The target is a GrdX family protein from Zhenpiania hominis.

Target sequence: MCYMIITNNPEVERYVKRKKKQFIVSKRNGTVKEVVMETRRLLMEGWSLVCDPLGGRKERANPYLTVVVGRNGTLESITCDVLRVEQLLDIYYRNRSYLEGLSERQRMDYSAIDCSLTCGALDKL

Starting nanobody, numbered sequentially like the target: QVQLVESGGGLVQAGGSLRLSCAASGSDLSTSLMGWYRQAPGKQRELVAAILGGVNIRYADSVKGRFTLSRDNAKNTVYLQMNSLKPEDTAVYYCNVVSGKQYWGQGTQVTVSS

Co-folded model of the target and the binder:
């Protein structure tokens, strides 16, 4: 299976390039929005979500987002997957004030959390 | 709150054409996924065609080459041009928009007689 990782998290990019070289990383500069926009484009190009980006935790806000897609998308997966990533963007926007006010130290902590979740998800692939 | 109004369904002979319209209101949906599903009696609802933005379009294999999806972002409207219609295209056609959640139209009946 061909996989791609879309992320705005530099810790994830570094981890994947060092420890999980079989995966392709698409690093987005910016917020959760840029990750969601690129993911939606890929979902229309035959990719599908292969991991729950929240790891089963709803309403969890993070300035970083990592999405894993595989090249096994079907017509039927498009709407469901787009809905899922739109929900992530909604979580970000509902918490934007708080997330944009984070200190650099706090942003580093959120980056580490996202990377830890990503590492766990990739180990199951 | 998004509202969807479908039109253009009807009765047509096999080989004929219909044009479905779905007008969306309530917010700017120019970057949203919009599309058409259909549901025949006794069948599950299936995606027929979807467009993301202005150029990313996917079609069900059963309609490729016969149906054309297009979008007028200024009017928040998508169109489904259905040519070379077959009896198996008979279904209720539903407009769908994904913008934070799914929004559905009321459905428009398409009936293709042999």
């Amino acid at each position: 299976m061909c996989y791609m990782i879309i992320t705005n998290n530099p810790e994830v990019e570094r981890y994947v390039k060092r420890k999980k070289k079989q995966f392709i990383v698409s690093k987005r500069n910016g917020t959760v929005k840029e990750v969601v926009m690129e993911t939606r484009r890929l979902l229309m190009e035959g990719w599908s979500l292969v991991c729950d980006p929240l790891g089963g935790r709803k309403e969890r806000a993070n300035p970083y987002l990592t999405v894993v897609v595989g090249r096994n998308g079907t017509l039927e997966s498009i709407t469901c997957d787009v809905l899922r990533v739109e929900q992530l963007l909604d979580i970000y926007y509902r918490n934007r004030s708080y997330l944009e006010g984070l200190s650099e130290r706090q942003r580093m902590d959120y980056s580490a959390i996202d990377c830890s979740l990503t590492c766990g998800a990739l180990d199951k692939l | 709150q998004v509202q969807l109004v479908e039109s253009g369904g009807g009765l047509v002979q096999a080989g004929g054409s219909l044009r479905l319209s779905c007008a969306a209101s309530g917010s700017d949906l120019s970057t949203s996924l919009m599309g058409w599903y259909r549901q025949a009696p006794g069948k599950q609802r299936e995606l027929v065609a979807a467009i993301l933005g202005g150029v990313n379009i996917r079609y069900a294999d059963s309609v490729k080459g016969r149906f054309t999806l297009s979008r007028d972002n200024a009017k928040n409207t998508v169109y489904l041009q259905m040519n070379s219609l077959k009896p198996e295209d008979t279904a209720v056609y539903y407009c769908n928009v994904v913008s934070g959640k799914q929004y559905w139209g009321q459905g428009t009946q398409v009936t293709v007689s042999s």

All structures and binding effects described here are computed predictions, not measurements.

## Variant 1

I51L+L52F+V98Q ranks far lower than the starting nanobody, which remains the parent. In the parent, CDR2 residue L52 rests against target R40 and M44, I51 grazes M44, and CDR3 residue V98 meets target V82 and L83. The variant cannot be placed reliably, so its contacts are unknown. A bulky ring at 52 or a polar amide facing the hydrophobic pair could each be responsible.

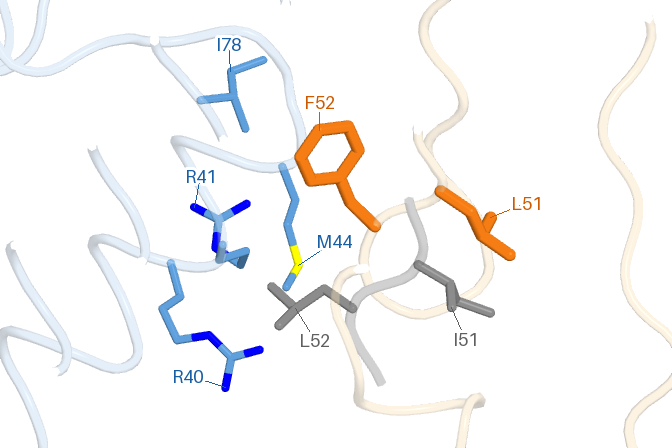
L52F and I51L near R40, R41, M44 and I78, with old side chains gray, new ones orange and target residues blue. The close-ups each come from a single predicted structure, whose polar contacts are dashed; the discussion ignores those that don't recur across predictions.

## Variant 2

L52H+Y59V is strongly disfavored by the calculation, and no dependable pose emerges. Binder Y59 only brushes target L75, which makes position 52 the likelier cause. Histidine is flatter and more polar than leucine, and may be a poor partner for target M44 and R40.

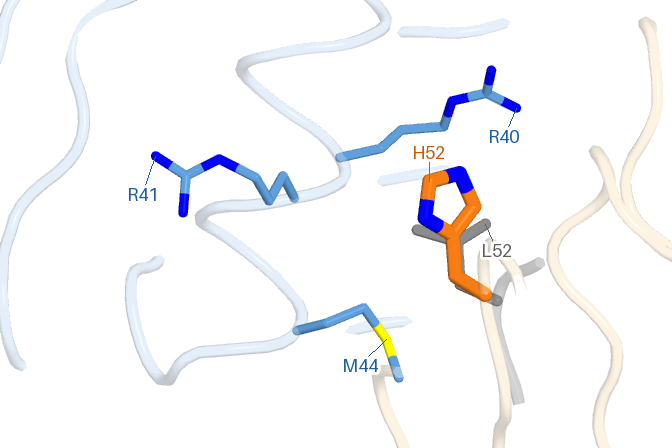
L52H beside target R40, R41 and M44.

## Variant 3

The predicted effect of L52H+V98A is strongly negative, again with no credible placement. Histidine's return adds to the suspicion about position 52, but alanine also shortens the side chain that covers target V82 and L83, so either mutation could matter.

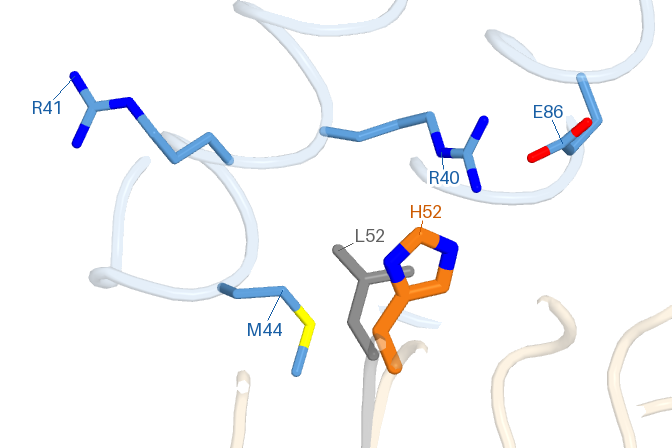
L52H with target R40, R41, M44 and E86.

## Variant 4

S32A+R58Y+Y59I is computed to be highly unfavorable, and its binding mode is unresolved. Binder S32 and Y59 are peripheral, whereas R58 in CDR2 lies against target M44 and I78. Arginine can bend its aliphatic stem along such a surface while leaving its charge in water, which a rigid tyrosine may be unable to imitate.

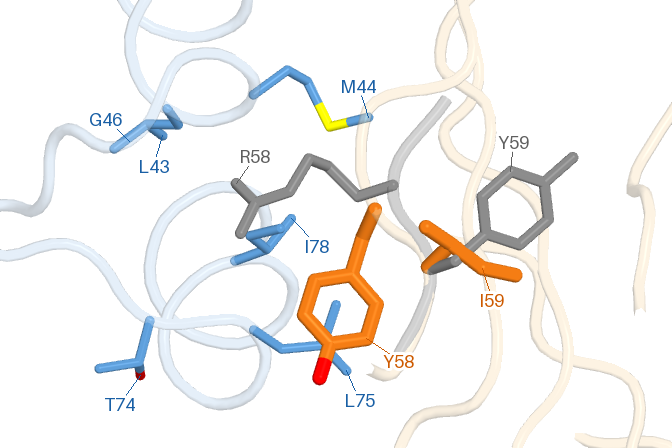
R58Y and Y59I, overlaid on the parent's pose, near target M44, L75 and I78.

## Variant 5

With L33I+I57T+Y59F, the modelled interface deteriorates. In CDR1, L33 reaches target M44, I78 and V82; isoleucine keeps M44 and V82 but loses I78. Positions 57 and 59 stay in marginal contact with target M44 and L75, respectively. Moving the branch closer to the backbone may spoil the fit at 33, although that mutation is not tested alone.

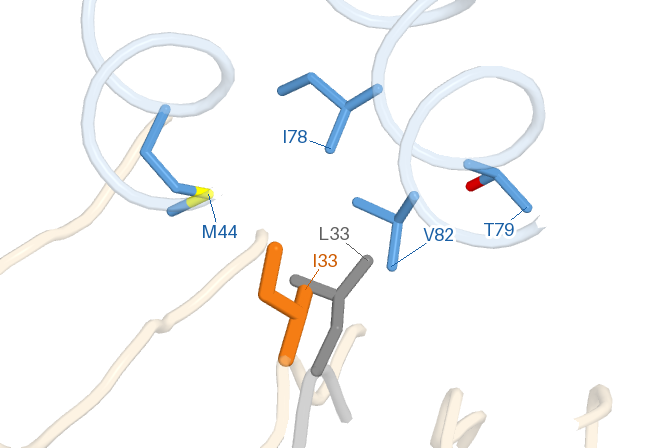
L33I among target M44, I78, T79 and V82.

## Variant 6

T31Q+S32Y+R58F ranks much lower and yields no trustworthy complex. Binder T31 hydrogen-bonds to target R40 through its backbone, which glutamine could in principle still do. Tyrosine adds bulk at 32, near R40, and an aromatic ring again replaces R58 over target M44 and I78. Crowding at either site is plausible.

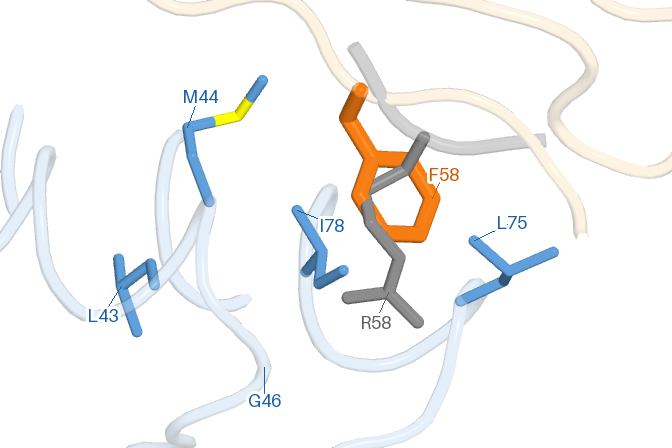
R58F near target L43, M44, L75 and I78.

## Variant 7

G53T+V98I is computed to be favorable and becomes the parent. Binder I98 keeps valine's contacts with target V82 and L83 and extends to T79 and E86, while L33 gives up I78. Position 53 has no persistent target contact before or after. Isoleucine's extra carbon probably covers this helix face more fully, though an effect of T53 on the shape of CDR2 cannot be excluded.

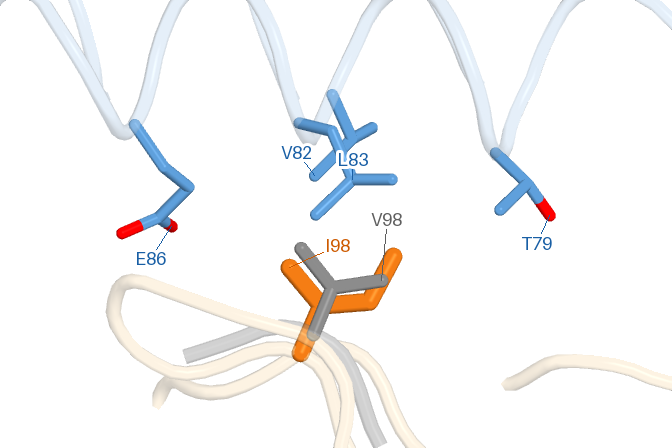
V98I against target T79, V82, L83 and E86.

## Variant 8

L52M+Y59H+Q102Y is disfavored relative to the new parent. Binder M52 preserves the contacts with target R40 and M44, H59 still skims L75, and Y102 leans on L83, which glutamine hardly reached. Elsewhere, binder L33 gains T79, but R58 loses M44 and I98 loses E86. These shifts suggest a less snug overall fit that the added aromatic contact does not repay.

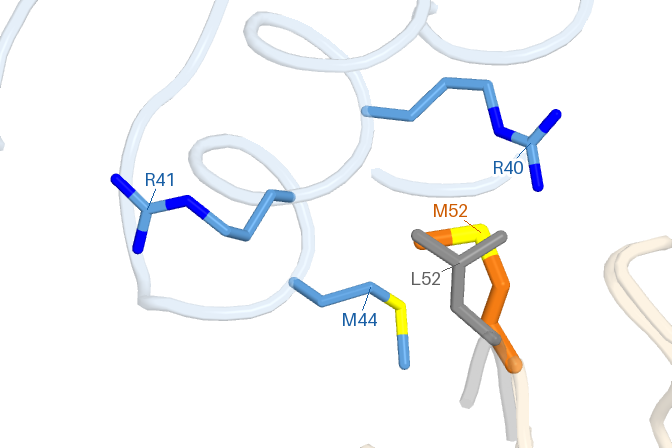
L52M beside target R40, R41 and M44.

## Variant 9

Y59D+G100L+Q102R has a large negative predicted effect, leaving the pose uncertain. In the parent, the backbone of CDR3 residue G100 hydrogen-bonds to target E86. Glycine permits backbone angles that are costly for leucine, so the loop may be distorted. The new charges at 59 and 102, near target L75 and L83, could also interfere.

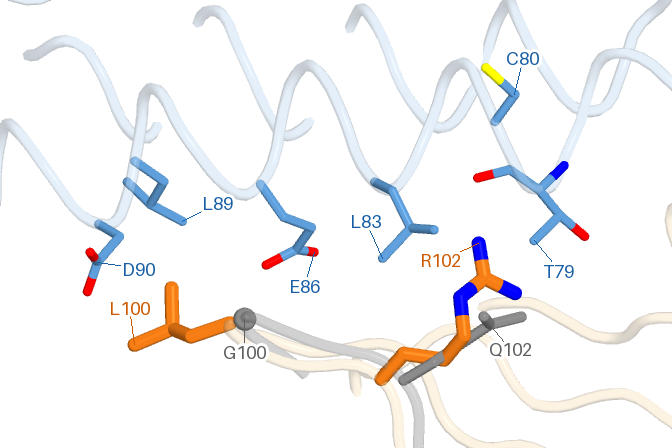
G100L and Q102R, superimposed on the parent's pose, near target T79, L83, E86 and D90.

## Variant 10

With G54D+N56L+S99M, the modelled interface improves, and these mutations are carried forward in a new parent. Binder N56 lay against target M44; leucine instead meets R41 and E45, plausibly along the nonpolar stems of these charged residues. D54 makes no lasting target contact, and M99, like serine, only grazes E86. Position 56 thus offers the clearest explanation, without being isolated.

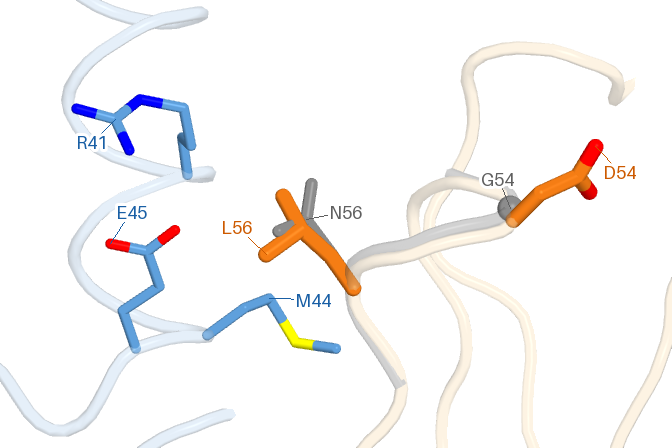
N56L and G54D near target R41, M44 and E45.

## Variant 11

L33F+L56F+I98P ranks far below this parent. Binder F33 adds target I78 to M44 and V82, and framework Y37 gains packing against T79. However, F56 trades E45 for M44, and P98 retains V82 and L83 while losing T79 and E86. Proline also removes a backbone NH and constrains CDR3. The added contacts appear not to offset the changes at 56 and 98.

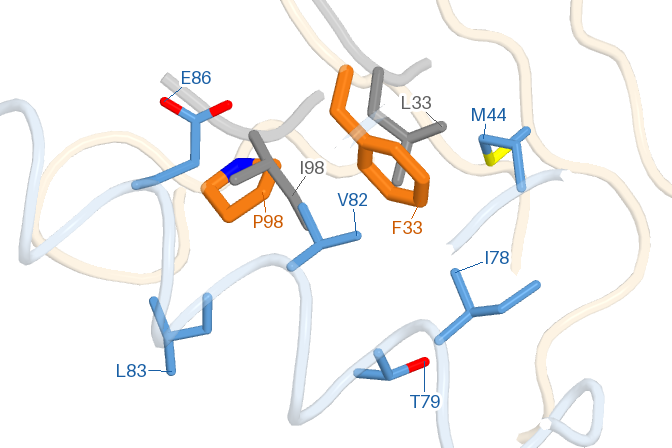
L33F and I98P facing target M44, I78, T79, V82, L83 and E86.

## Variant 12

The calculation heavily disfavors L33N+A50L+L52I and finds no convincing pose. All of these binder positions border target M44. Asparagine brings polarity to the M44 and V82 patch, leucine enlarges a residue that scarcely touched the target, and isoleucine moves the branch at 52. Together they may disrupt the fit around the methionine.

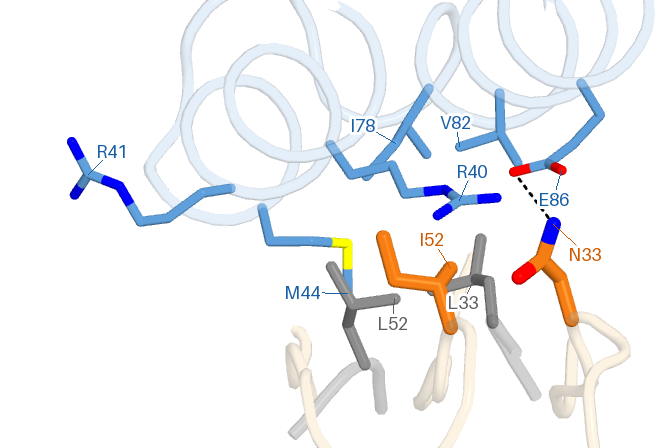
L52I and L33N near target R40, M44, I78 and V82.

## Variant 13

L33F+R58P is computed to be very unfavorable, with no reliable docking geometry. Binder F33 was compatible with a defined pose in variant 11, which points toward proline. It removes the long side chain lying over target M44 and I78 and may deform the strand that carries it.

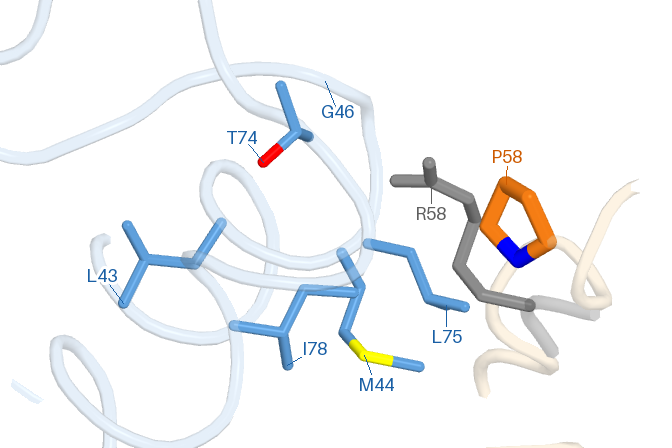
R58P, laid over the parent's pose, near target L43, M44, L75 and I78.

## Variant 14

The modelled interface deteriorates sharply with L56H+Y59I+I98M. Binder H56 keeps target R41 and E45, adds M44 and hydrogen-bonds to E45, while Y37 gains packing against T79. Meanwhile I59 loses tyrosine's faint contact with L75, and M98 holds T79 and V82 but releases L83 and E86. The new hydrogen bond does not rescue the variant, perhaps because flexible methionine covers the helix less well than isoleucine.

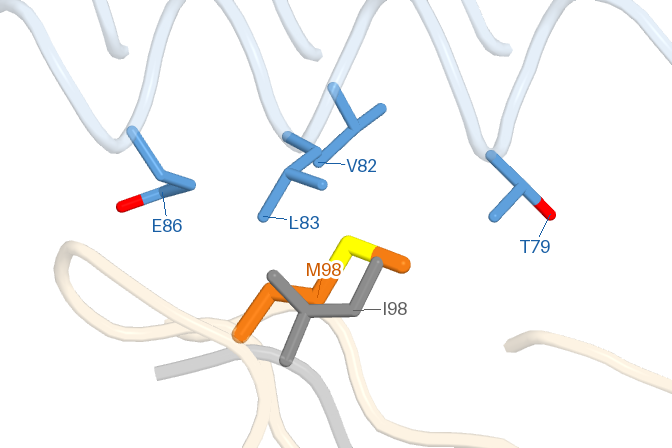
I98M with target T79, V82, L83 and E86.

## Variant 15

T31A+L56A+I98H ranks much lower. Binder A31 retains the hydrogen bond to target R40, as expected for a backbone interaction. A56 touches M44 in place of R41 and E45. H98, like methionine before it, keeps only T79 and V82, and binder Q102 also loses contact with L83. Reduced coverage of both target helices is the likely cost.

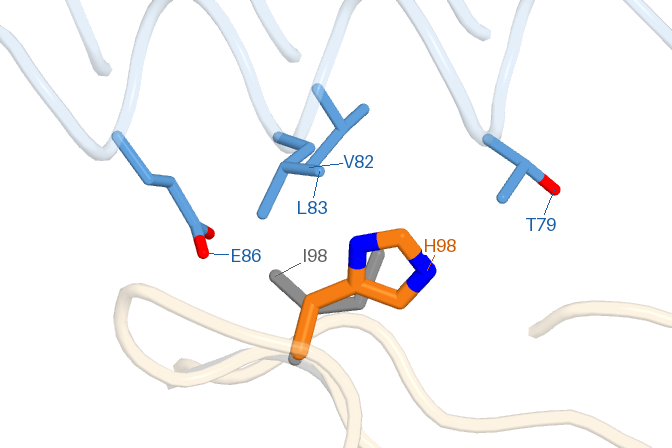
I98H beside target T79, V82, L83 and E86.

## Variant 16

For L33K+L52P, the predicted effect is severely negative and the complex is poorly defined. Both binder leucines flanking target M44 are lost. Lysine would bring a charge to the nonpolar M44 and V82 surface, and proline would shorten the reach toward R40 while restricting the CDR2 backbone.

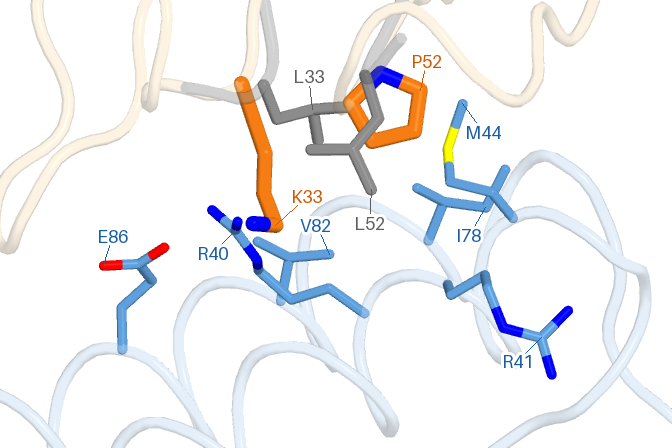
L33K and L52P, placed on the parent's pose, near target R40, M44, I78 and V82.

## Variant 17

L33V+R58S+I98E is disfavored, and the nanobody adopts a different pose. Binder V33 leaves target M44 and V82 for C80 and R84, while S58 leaves M44 and I78 and merely brushes L83. E98 contacts C80 and forms a salt bridge and a backbone hydrogen bond with R84. Shorter side chains and an acid near target E86 may undermine the original site; the salt bridge belongs to another arrangement and does not improve on it.

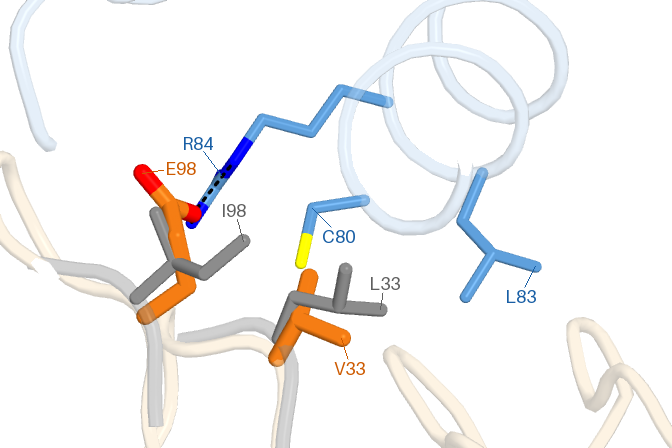
I98E and L33V near target C80, L83 and R84, with the parent superimposed on the new pose.

## Variant 18

I51K+L56N is computed to be strongly unfavorable. Restoring asparagine returns binder position 56 to target M44 and forfeits R41 and E45, consistent with a benefit from leucine. K51 grazes M44 much as isoleucine did, so contacts reveal little about its role. This position usually faces into the nanobody, where a charge could be disruptive.

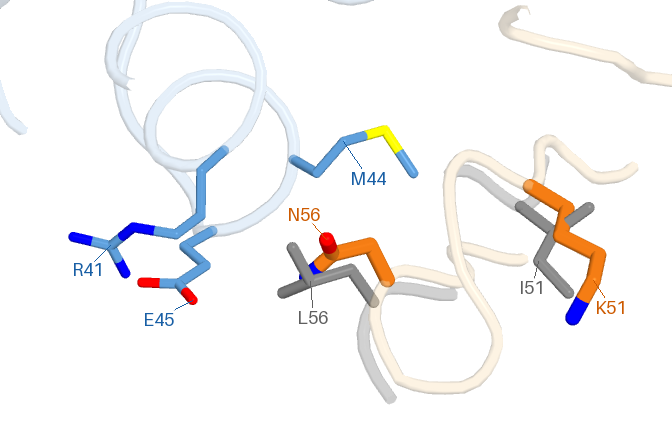
L56N and I51K near target R41, M44 and E45.

## What the predictions favor

The best design is variant 10, which carries G53T+G54D+N56L+V98I+S99M. It ranks far higher than the start and has a confidently predicted interface.

Final sequence: QVQLVESGGGLVQAGGSLRLSCAASGSDLSTSLMGWYRQAPGKQRELVAAILTDVLIRYADSVKGRFTLSRDNAKNTVYLQMNSLKPEDTAVYYCNVIMGKQYWGQGTQVTVSS

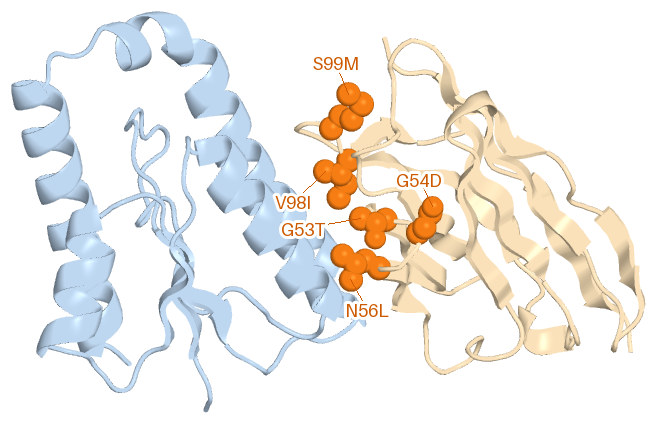
The final complex, with the target pale blue, the binder pale orange and side chains that differ from the start as orange spheres.

The predictions favor a binder that lays medium-sized aliphatic side chains across two target helices. Binder L33 bridges them at M44 and V82, L52 covers R40 and M44, and L56 extends to R41 and E45. At 98, isoleucine spans T79, V82, L83 and E86, a reach that no other residue tried there matches. Position 58 appears to need a long, flexible side chain such as arginine over M44 and I78.

Around this core, the binder's T31 backbone hydrogen-bonds to target R40, framework Y37 hydrogen-bonds to T79, framework L47 rests on L75, and Q102 contacts L83. Glycine is the prudent choice at 100. Binder T53, D54 and M99 accompany the gains but have little or no target contact, so their value is unresolved.

The calculations argue against rings at 33, 52, 56 and 58, polar or charged residues at 33 and 98, shortening 56, 58 or 98, and proline at contact positions. Even variants with conservative replacements of L33 or L52 rank lower. Because mutations always come in combination, these preferences are inferences, but they point to close nonpolar fit mattering more to predicted binding than an added hydrogen bond or salt bridge.